Engineer: The target is molybdenum cofactor guanylyltransferase from Sphingomonas sp. EC-HK361.

Target sequence: MPTSTTCSAFLPDMVPAPRVLGAIIAGGAARRFGSDKGAALFAGRALIDHAVATLAPLVDDVAIVGRKWVGLQSVPDRPGPGLGPMGGIAGSLGFARDMDYAGVLTMGCDTPVVPPALLKRLLAEDAAWCTDNPVIGFWPVRSAGEALAYAASDPKRSVRGWASSIGAVGIAWPGIANLNTPDDLARLEAR

Starting binder: METIEEKAKKLFKKIIEAMKKNGPYDNDEVQELVDEFYHLARRTELFAEFYEEIRKIAEELEK

Computed backbone of the complex, before any changes:
């Protein structure tokens, strides 16, 4: 419009918005459910597909970590399988760094109803996590190296310990349903 | 010159052919092609359309 500041405005407008990867952490949860938890149906739709529906409006791309799922980019746990959710978080951050994302929004496949408001609150921070369900978090890609080192060497590999080590903001959000057994799924569907 | 979208559509066809030939689930060839598709298409708006179509086809083939 009519001011003489046109030149300085061009450069800021040319910088692309930071890109966020949504990552479904799926490497460990299926093994404990007694069957393929991620493929289990909730309201007629696989749990992984619910996670996609939750993440997709809030992120630029969605990947699945620690397993294959037709329709999603597959990302391995790092440094390898069997290291719990932290291996998935580390793997997703390594992938995001390689693909020039700015951050990763993570969630598990055992929480079919994750409030979008929680995820939006996490995205408002540089690094944040849900203290009631630690795999639900937002992590800056610059932390990928630290995440890989933590997953490789820390004896517990707890997500809580990871989040503390990088000063991530803890956000309490009680009442998020986890599906640990088939009976949990039946109770949630009865609502 | 072939656009990213044109290359992605070719990969999409290969994915469908692989799913029909070998099944959609527990199939390394299908997964490798899906991974290649997203590596190619990651800077585009193709995610939602691709995901919906792939899931529909996979569910149809499962029957």
């Amino acid at each position: 419009m009519p001011t003489s500041t046109t030149c300085s405005a061009f450069l800021p407008d040319m910088v692309p918005a930071p890109r966020v990867l949504g990552a479904i952490i799926a490497g460990g949860a299926a093994r404990r459910f007694g069957s393929d938890k991620g493929a289990a149906l909730f309201a007629g739709r696989a749990l992984i597909d619910h996670a996609v529906a939750t993440l997709a409006p809030l992120v630029d791309d969605v990947a699945i970590v620690g397993r294959k799922w037709v329709g999603l980019q597959s990302v391995p746990d790092r440094p390898g399988p069997g290291l719990g959710p932290m291996g998935g978080i580390a793997g997703s951050l390594g992938f995001a760094r390689d693909m020039d994302y700015a951050g990763v929004l993570t969630m598990g496949c055992d929480t079919p109803v994750v409030p979008p408001a929680l995820l939006k609150r996490l995205l408002a921070e540089d690094a944040a996590w849900c203290t009631d369900n630690p795999v639900i978090g937002f992590w800056p890609v610059r932390s990928a190296g630290e995440a890989l080192a933590y997953a490789a060497s820390d004896p517990k590999r707890s997500v809580r310990g990871w989040a503390s080590s990088i000063g991530a903001v803890g956000i309490a959000w009680p009442g998020i349903a986890n599906l640990n057994t088939p009976d949990d799924l039946a109770r949630l569907e009865a609502r | 010159m072939e656009t990213i979208e044109e290359k992605a559509k070719k990969l999409f066809k290969k994915i469908i052919e692989a799913m029909k030939k070998n099944g959609p689930y527990d199939n390394d060839e299908v997964q490798e092609l899906v991974d290649e598709f997203y590596h190619l298409a990651r800077r585009t708006e193709l995610f939602a359309e691709f995901y919906e179509e792939i899931r529909k086809i996979a569910e149809e083939l499962e029957k």

Analyst: All structures and binding effects here are computed estimates, untested by experiment.

Engineer: Any predicted binding benefit from H39Q + A48K, written for the binder as H39->Q + A48->K?

Analyst: None. It's a predicted liability. On helix 2, Q39 rests against target M99 as histidine did. On helix 3, K48 adds a hydrogen bond to target A56's backbone. However, binder M19 leaves target V70, and binder Q31 and D35 lose hydrogen bonds to target W69 and Q73, which may outweigh that gain.

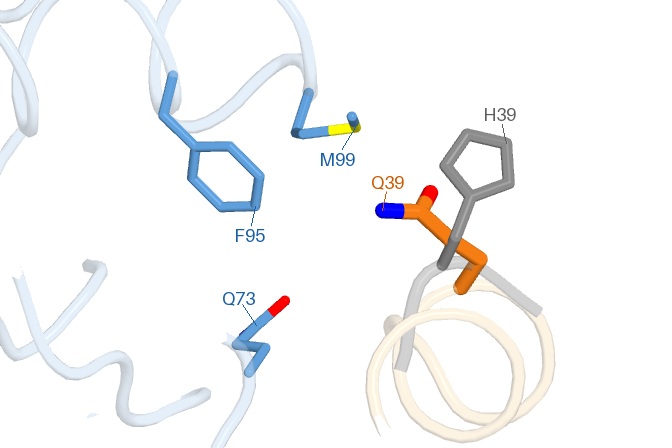
H39->Q near target Q73, F95 and M99, with the old side chain gray, the new orange and target residues blue. Throughout, dashed lines are the polar contacts of just the one model drawn; only those that persist from model to model count as bonds in the text.

Engineer: Will the modelled target be bound less tightly after E29->K + R43->G + F47->W?

Analyst: No, more tightly, by prediction, making this the running best. On helix 3, the larger W47 trades target L72 for A56 and D61 and hydrogen-bonds to D60's backbone. Loop residue G43 gives up arginine's salt bridge with target D100, but also its likely repulsion from target R19. Position 29 has no steady contact either way. No edit earns individual credit.

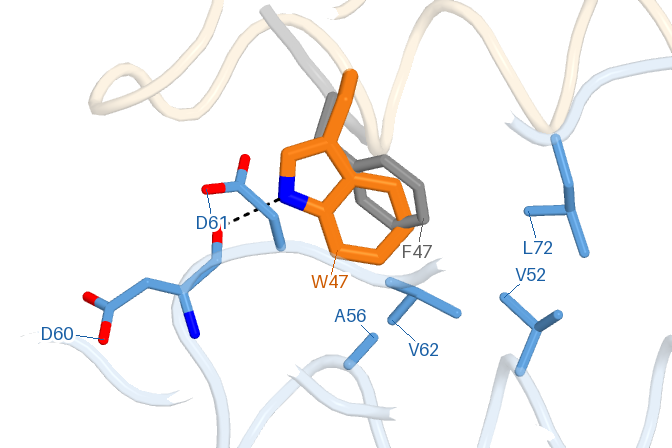
F47->W among target V52, A56, D60, D61, V62 and L72.

Engineer: Is Y38->N + W47->L + F50->S predicted to be deleterious to binding?

Analyst: Yes, severely, with no reliable bound pose. Binder Y38 and F50 covered target G71, and W47 lay against target A56 and V62. Replacing these rings with smaller groups probably strips away too much packing surface.

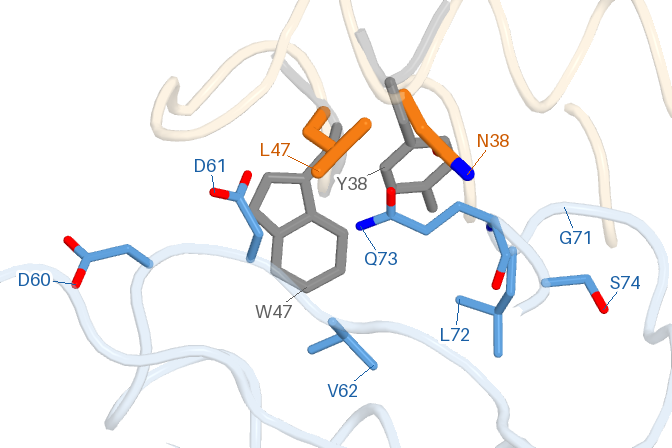
Y38->N and W47->L overlaid on the earlier pose, near target D60–V62 and G71–S74.

Engineer: Does predicted binding survive D35->Y + R55->I intact?

Analyst: No, it weakens sharply, and the placement becomes uncertain. On helix 2, D35 hydrogen-bonded to target S74's backbone, while on helix 3, R55 paired with target D49. Isoleucine cannot form that salt bridge, and tyrosine may be too bulky.

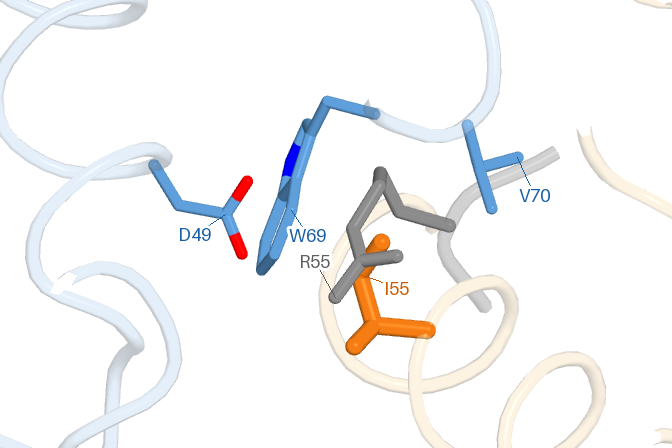
R55->I near target D49, W69 and V70.

Engineer: Characterise the computed binding outcome of I54->W.

Analyst: Greatly impaired binding, in the model, with no dependable pose. On helix 3, I54 fitted against target V70 and G71. This edit stands alone, suggesting that the space cannot accommodate an indole ring.

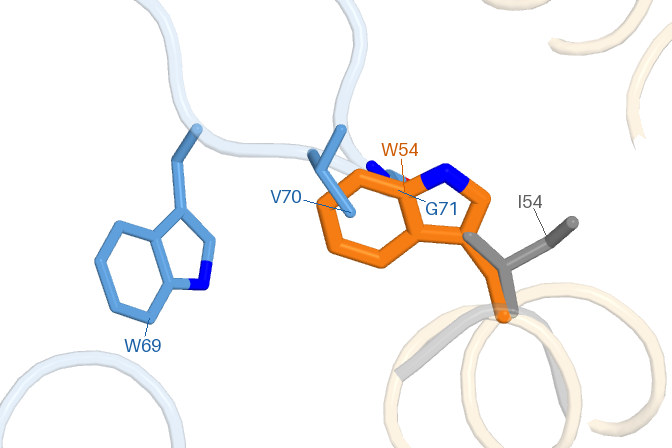
I54->W overlaid on the earlier pose, beside target W69, V70 and G71.

Engineer: Any predicted binding benefit from A48->K alone?

Analyst: Yes, a predicted benefit, and it joins the running best. Alanine had no steady contact, whereas lysine reaches target A56's backbone with a hydrogen bond, apparently outweighing binder W47's lost contact with target V52. That casts suspicion on H39->Q in the first mutant, although the background differed.

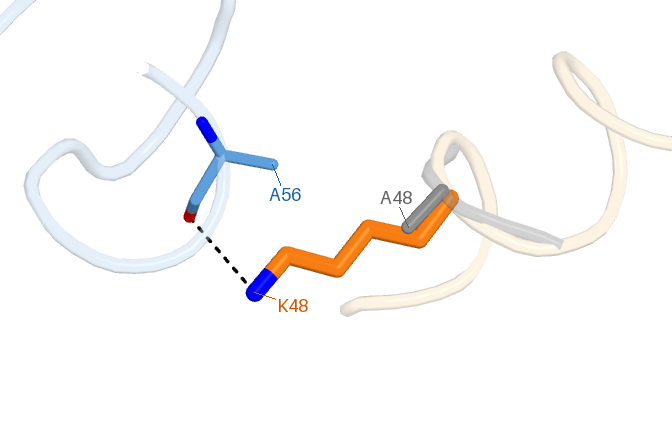
A48->K beside target A56.

Engineer: Will the modelled target be bound less tightly after Y25->E + D35->N?

Analyst: No, tighter binding is predicted, and both edits carry forward. Loop residue E25 loses tyrosine's contact with target W69 but hydrogen-bonds to V70's backbone. N35 keeps the bond to target S74 and adds packing against Q73. Binder D26 gains a salt bridge with target K68, while binder R55 swaps its bridge to target D49 for a bond to V70's backbone. Either edit could be responsible.

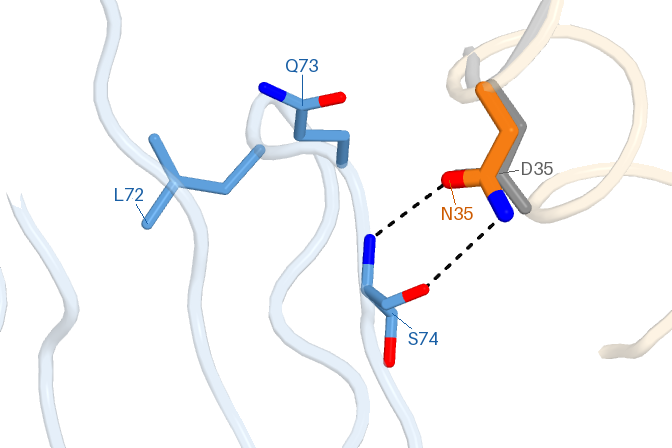
D35->N beside target L72, Q73 and S74.

Engineer: Is E25->K + F50->V + E52->D deleterious to modelled binding?

Analyst: Yes, strongly deleterious in the prediction. K25 lets go of target V70, the smaller V50 no longer reaches target G71, and binder D26 loses target K68. On helix 3, D52 gains a salt bridge with target R45, which apparently cannot compensate.

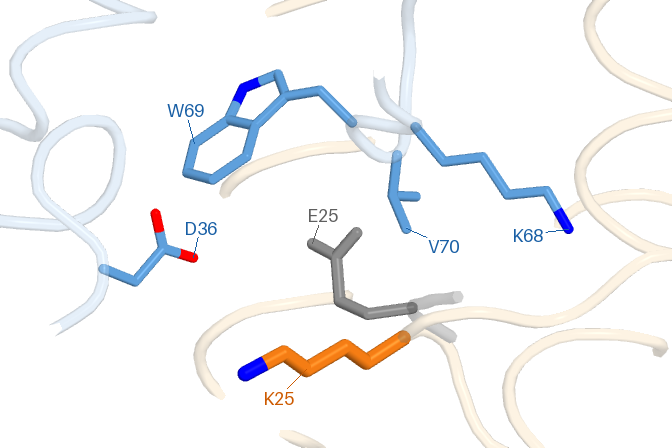
E25->K near target D36, K68, W69 and V70.

Engineer: Does computed binding survive N35->I + W47->R + E52->F intact?

Analyst: No, it is predicted to weaken greatly. I35 still touches target Q73 but loses the hydrogen bond to S74. R47 forms a salt bridge with target D61 yet abandons A56 and V62, and F52 newly meets target R45. Charge pairing seems a poor substitute for tryptophan's nonpolar packing, though the edits aren't separated.

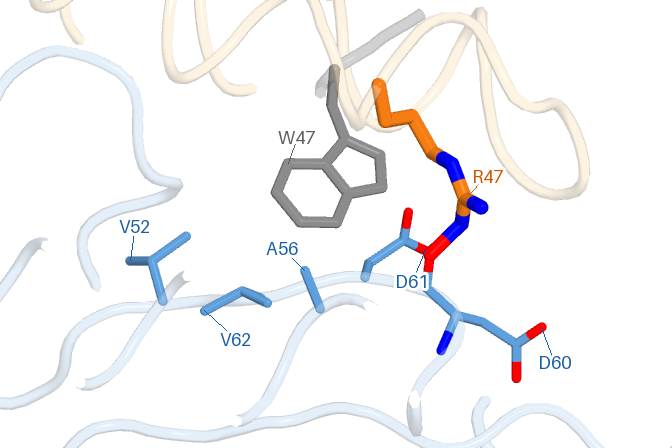
W47->R among target V52, A56, D60, D61 and V62.

Engineer: Characterise the modelled binding outcome of G43->A + F50->L + R55->M.

Analyst: Heavily impaired binding is predicted, without a trustworthy pose. G43 only grazed target R19, F50 covered target G71, and R55 bonded to target V70's backbone. Methionine lacks arginine's hydrogen-bonding group, leucine lacks the flat ring, and alanine may stiffen the loop.

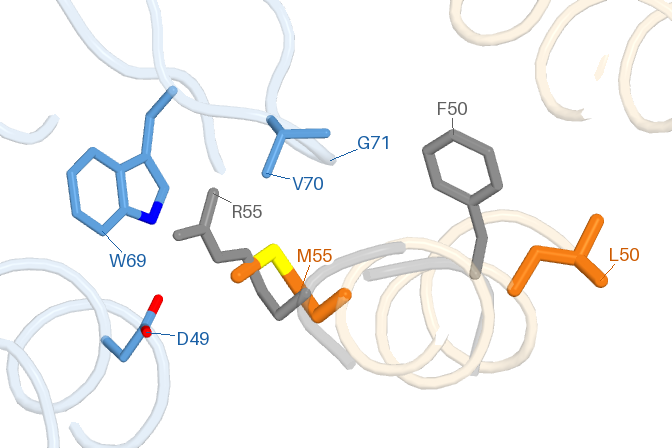
R55->M and F50->L near target D49, W69, V70 and G71.

Engineer: Any predicted binding benefit from G43->K?

Analyst: None, the model makes it a liability. Lysine presses against target R19, which glycine merely brushed, bringing positive charges together. Binder K48 also loses target A56. The loop may prefer glycine's small size and flexibility.

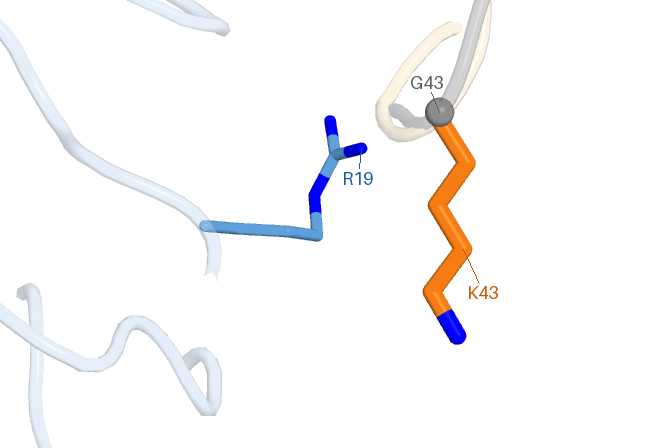
G43->K beside target R19.

Engineer: Will the modelled target be bound less tightly after P24->D + V34->A + Y38->Q?

Analyst: Yes, far less tightly, by prediction. On helix 2, A34 scarcely reaches target G71 and L72, where valine packed. Q38 preserves tyrosine's hydrogen bond to target G71 but not its packing there, so the bond alone may be insufficient. In the loop, D24 loses proline's faint contact with target V70.

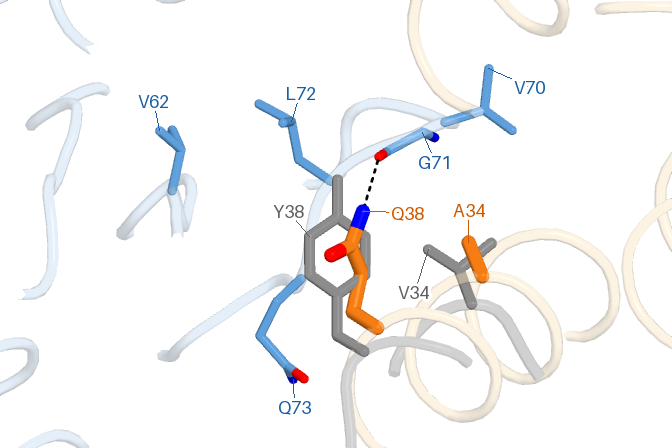
Y38->Q and V34->A near target V62 and V70–Q73.

Engineer: Is Q31->W + R42->F expected to be deleterious to binding?

Analyst: Yes, it is predicted to be highly deleterious. On helix 2, W31 retains target K68 but loses S74 and the bond to L72's backbone. Loop residue F42 still lies against target M99 and Y101, without arginine's bond to M99's backbone. Binder V34 also lifts off target G71 and L72, perhaps displaced by the tryptophan.

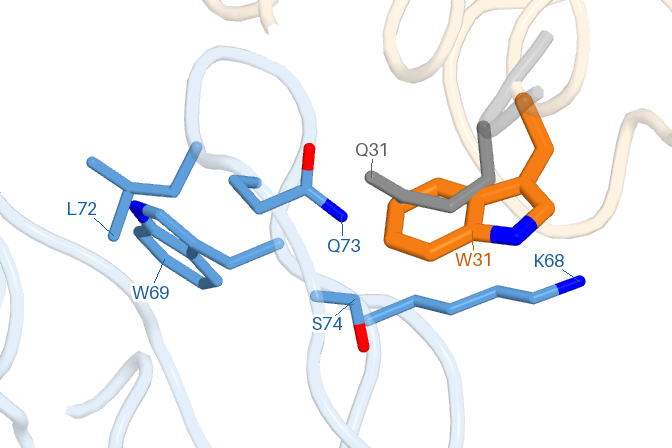
Q31->W near target K68, W69, L72, Q73 and S74.

Engineer: Does predicted binding survive K48->I + R55->Q intact?

Analyst: No, it weakens in the model. I48 loses lysine's hold on target A56. The shorter Q55 keeps the bond to target V70's backbone but stops packing against W69 and V70, and binder E25 also releases target V70. Long reach seems useful at both edited positions.

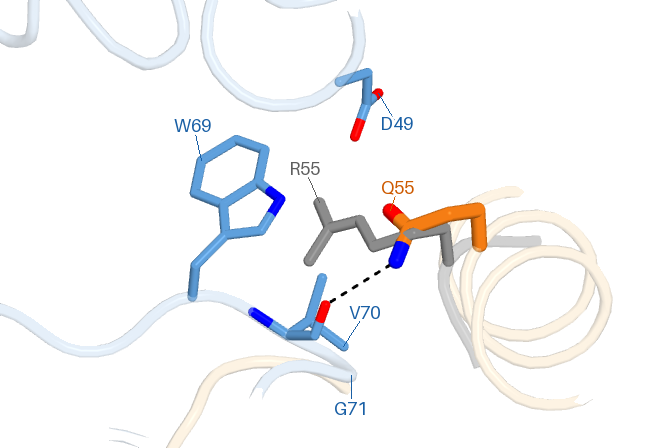
R55->Q near target D49, W69, V70 and G71.

Engineer: Characterise the computed binding outcome of V34->T + G43->K.

Analyst: Impaired binding is predicted. T34 keeps valine's contacts with target G71 and L72, and K43, like glycine, only skims target R19 here. Binder E25 loses its bond to target V70. Since G43->K was unfavorable alone, threonine's effect is unclear.

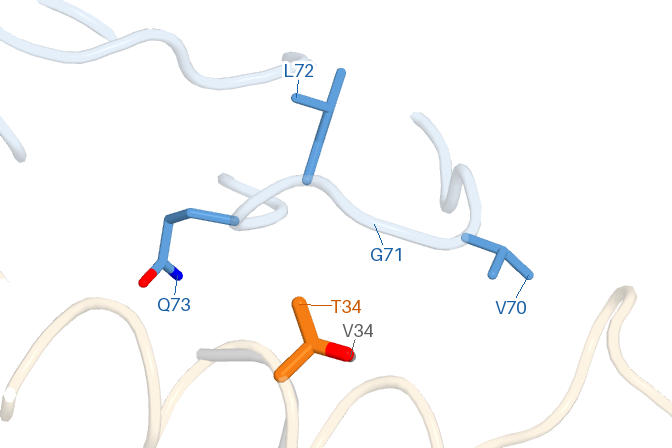
V34->T beside target V70, G71, L72 and Q73.

Engineer: Any predicted binding benefit from P24->F + R42->E?

Analyst: None. It's a large predicted liability, with no convincing pose. P24 hardly touched target V70, but may shape its loop. R42 bonded to target M99's backbone and lay against Y101. Glutamate cannot donate that bond and might be repelled by target D100.

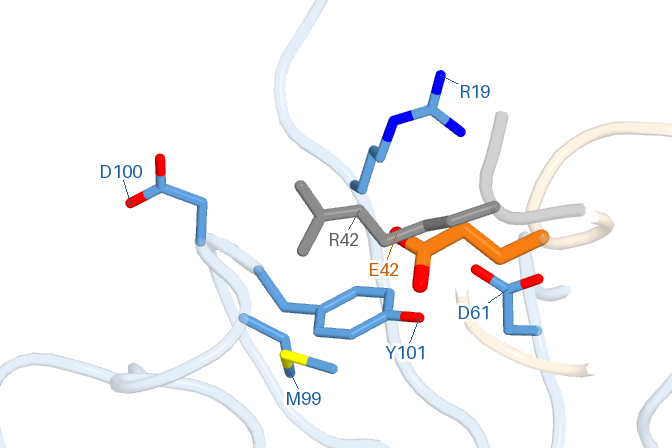
R42->E overlaid on the earlier pose, near target R19, D61, M99, D100 and Y101.

Engineer: Will the modelled target be bound less tightly after G43->Q + Y51->F?

Analyst: Yes, much weaker binding is predicted. On helix 3, F51 still packs against target V52, G71 and L72, but without the hydroxyl it loses hydrogen bonds to D49 and W69. Q43 leans on target R19 more than glycine did. Both edits may contribute.

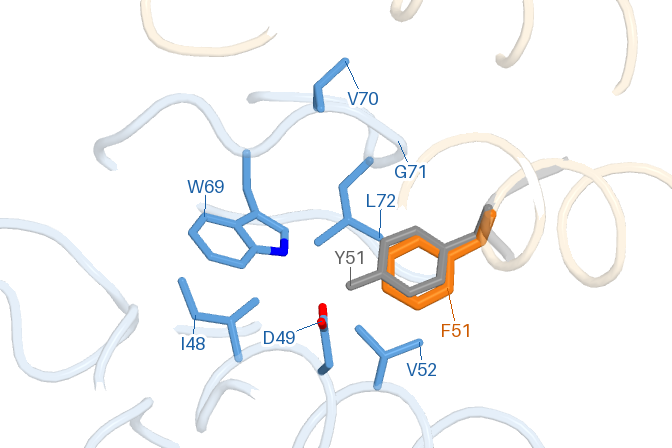
Y51->F among target I48, D49, V52 and W69–L72.

Engineer: Which design is best overall, and what does this target want?

Analyst: The best carries Y25->E + E29->K + D35->N + R43->G + F47->W + A48->K. It is predicted to bind far better than the start, with a confidently modelled interface.

Final binder: METIEEKAKKLFKKIIEAMKKNGPEDNDKVQELVNEFYHLARGTELWKEFYEEIRKIAEELEK

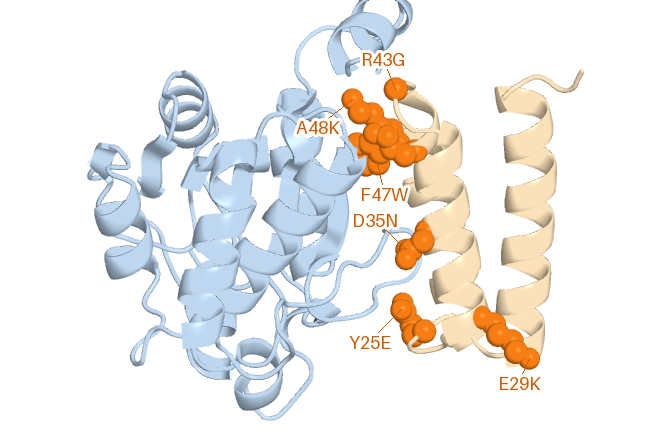
The final complex, with target pale blue, binder pale orange and side chains differing from the start as orange spheres.

The predictions favor enclosing the target's K68–S74 loop with binder V34, aromatic Y38, F50 and Y51, and a compact I54. They favor side chains that hydrogen-bond to the target's backbone at binder E25, Q31, N35, R42, K48 and R55, plus Y51's hydroxyl toward target D49 and W69. Binder W47 suits the patch around target A56 and V62, and glycine suits binder position 43.

They disfavor tryptophan at binder position 54, lysine at 43, shrinking the aromatics, and replacing hydrogen-bonding groups with nonpolar ones. Only the edits at 43, 48 and 54 appear alone, so the other preferences are less certain.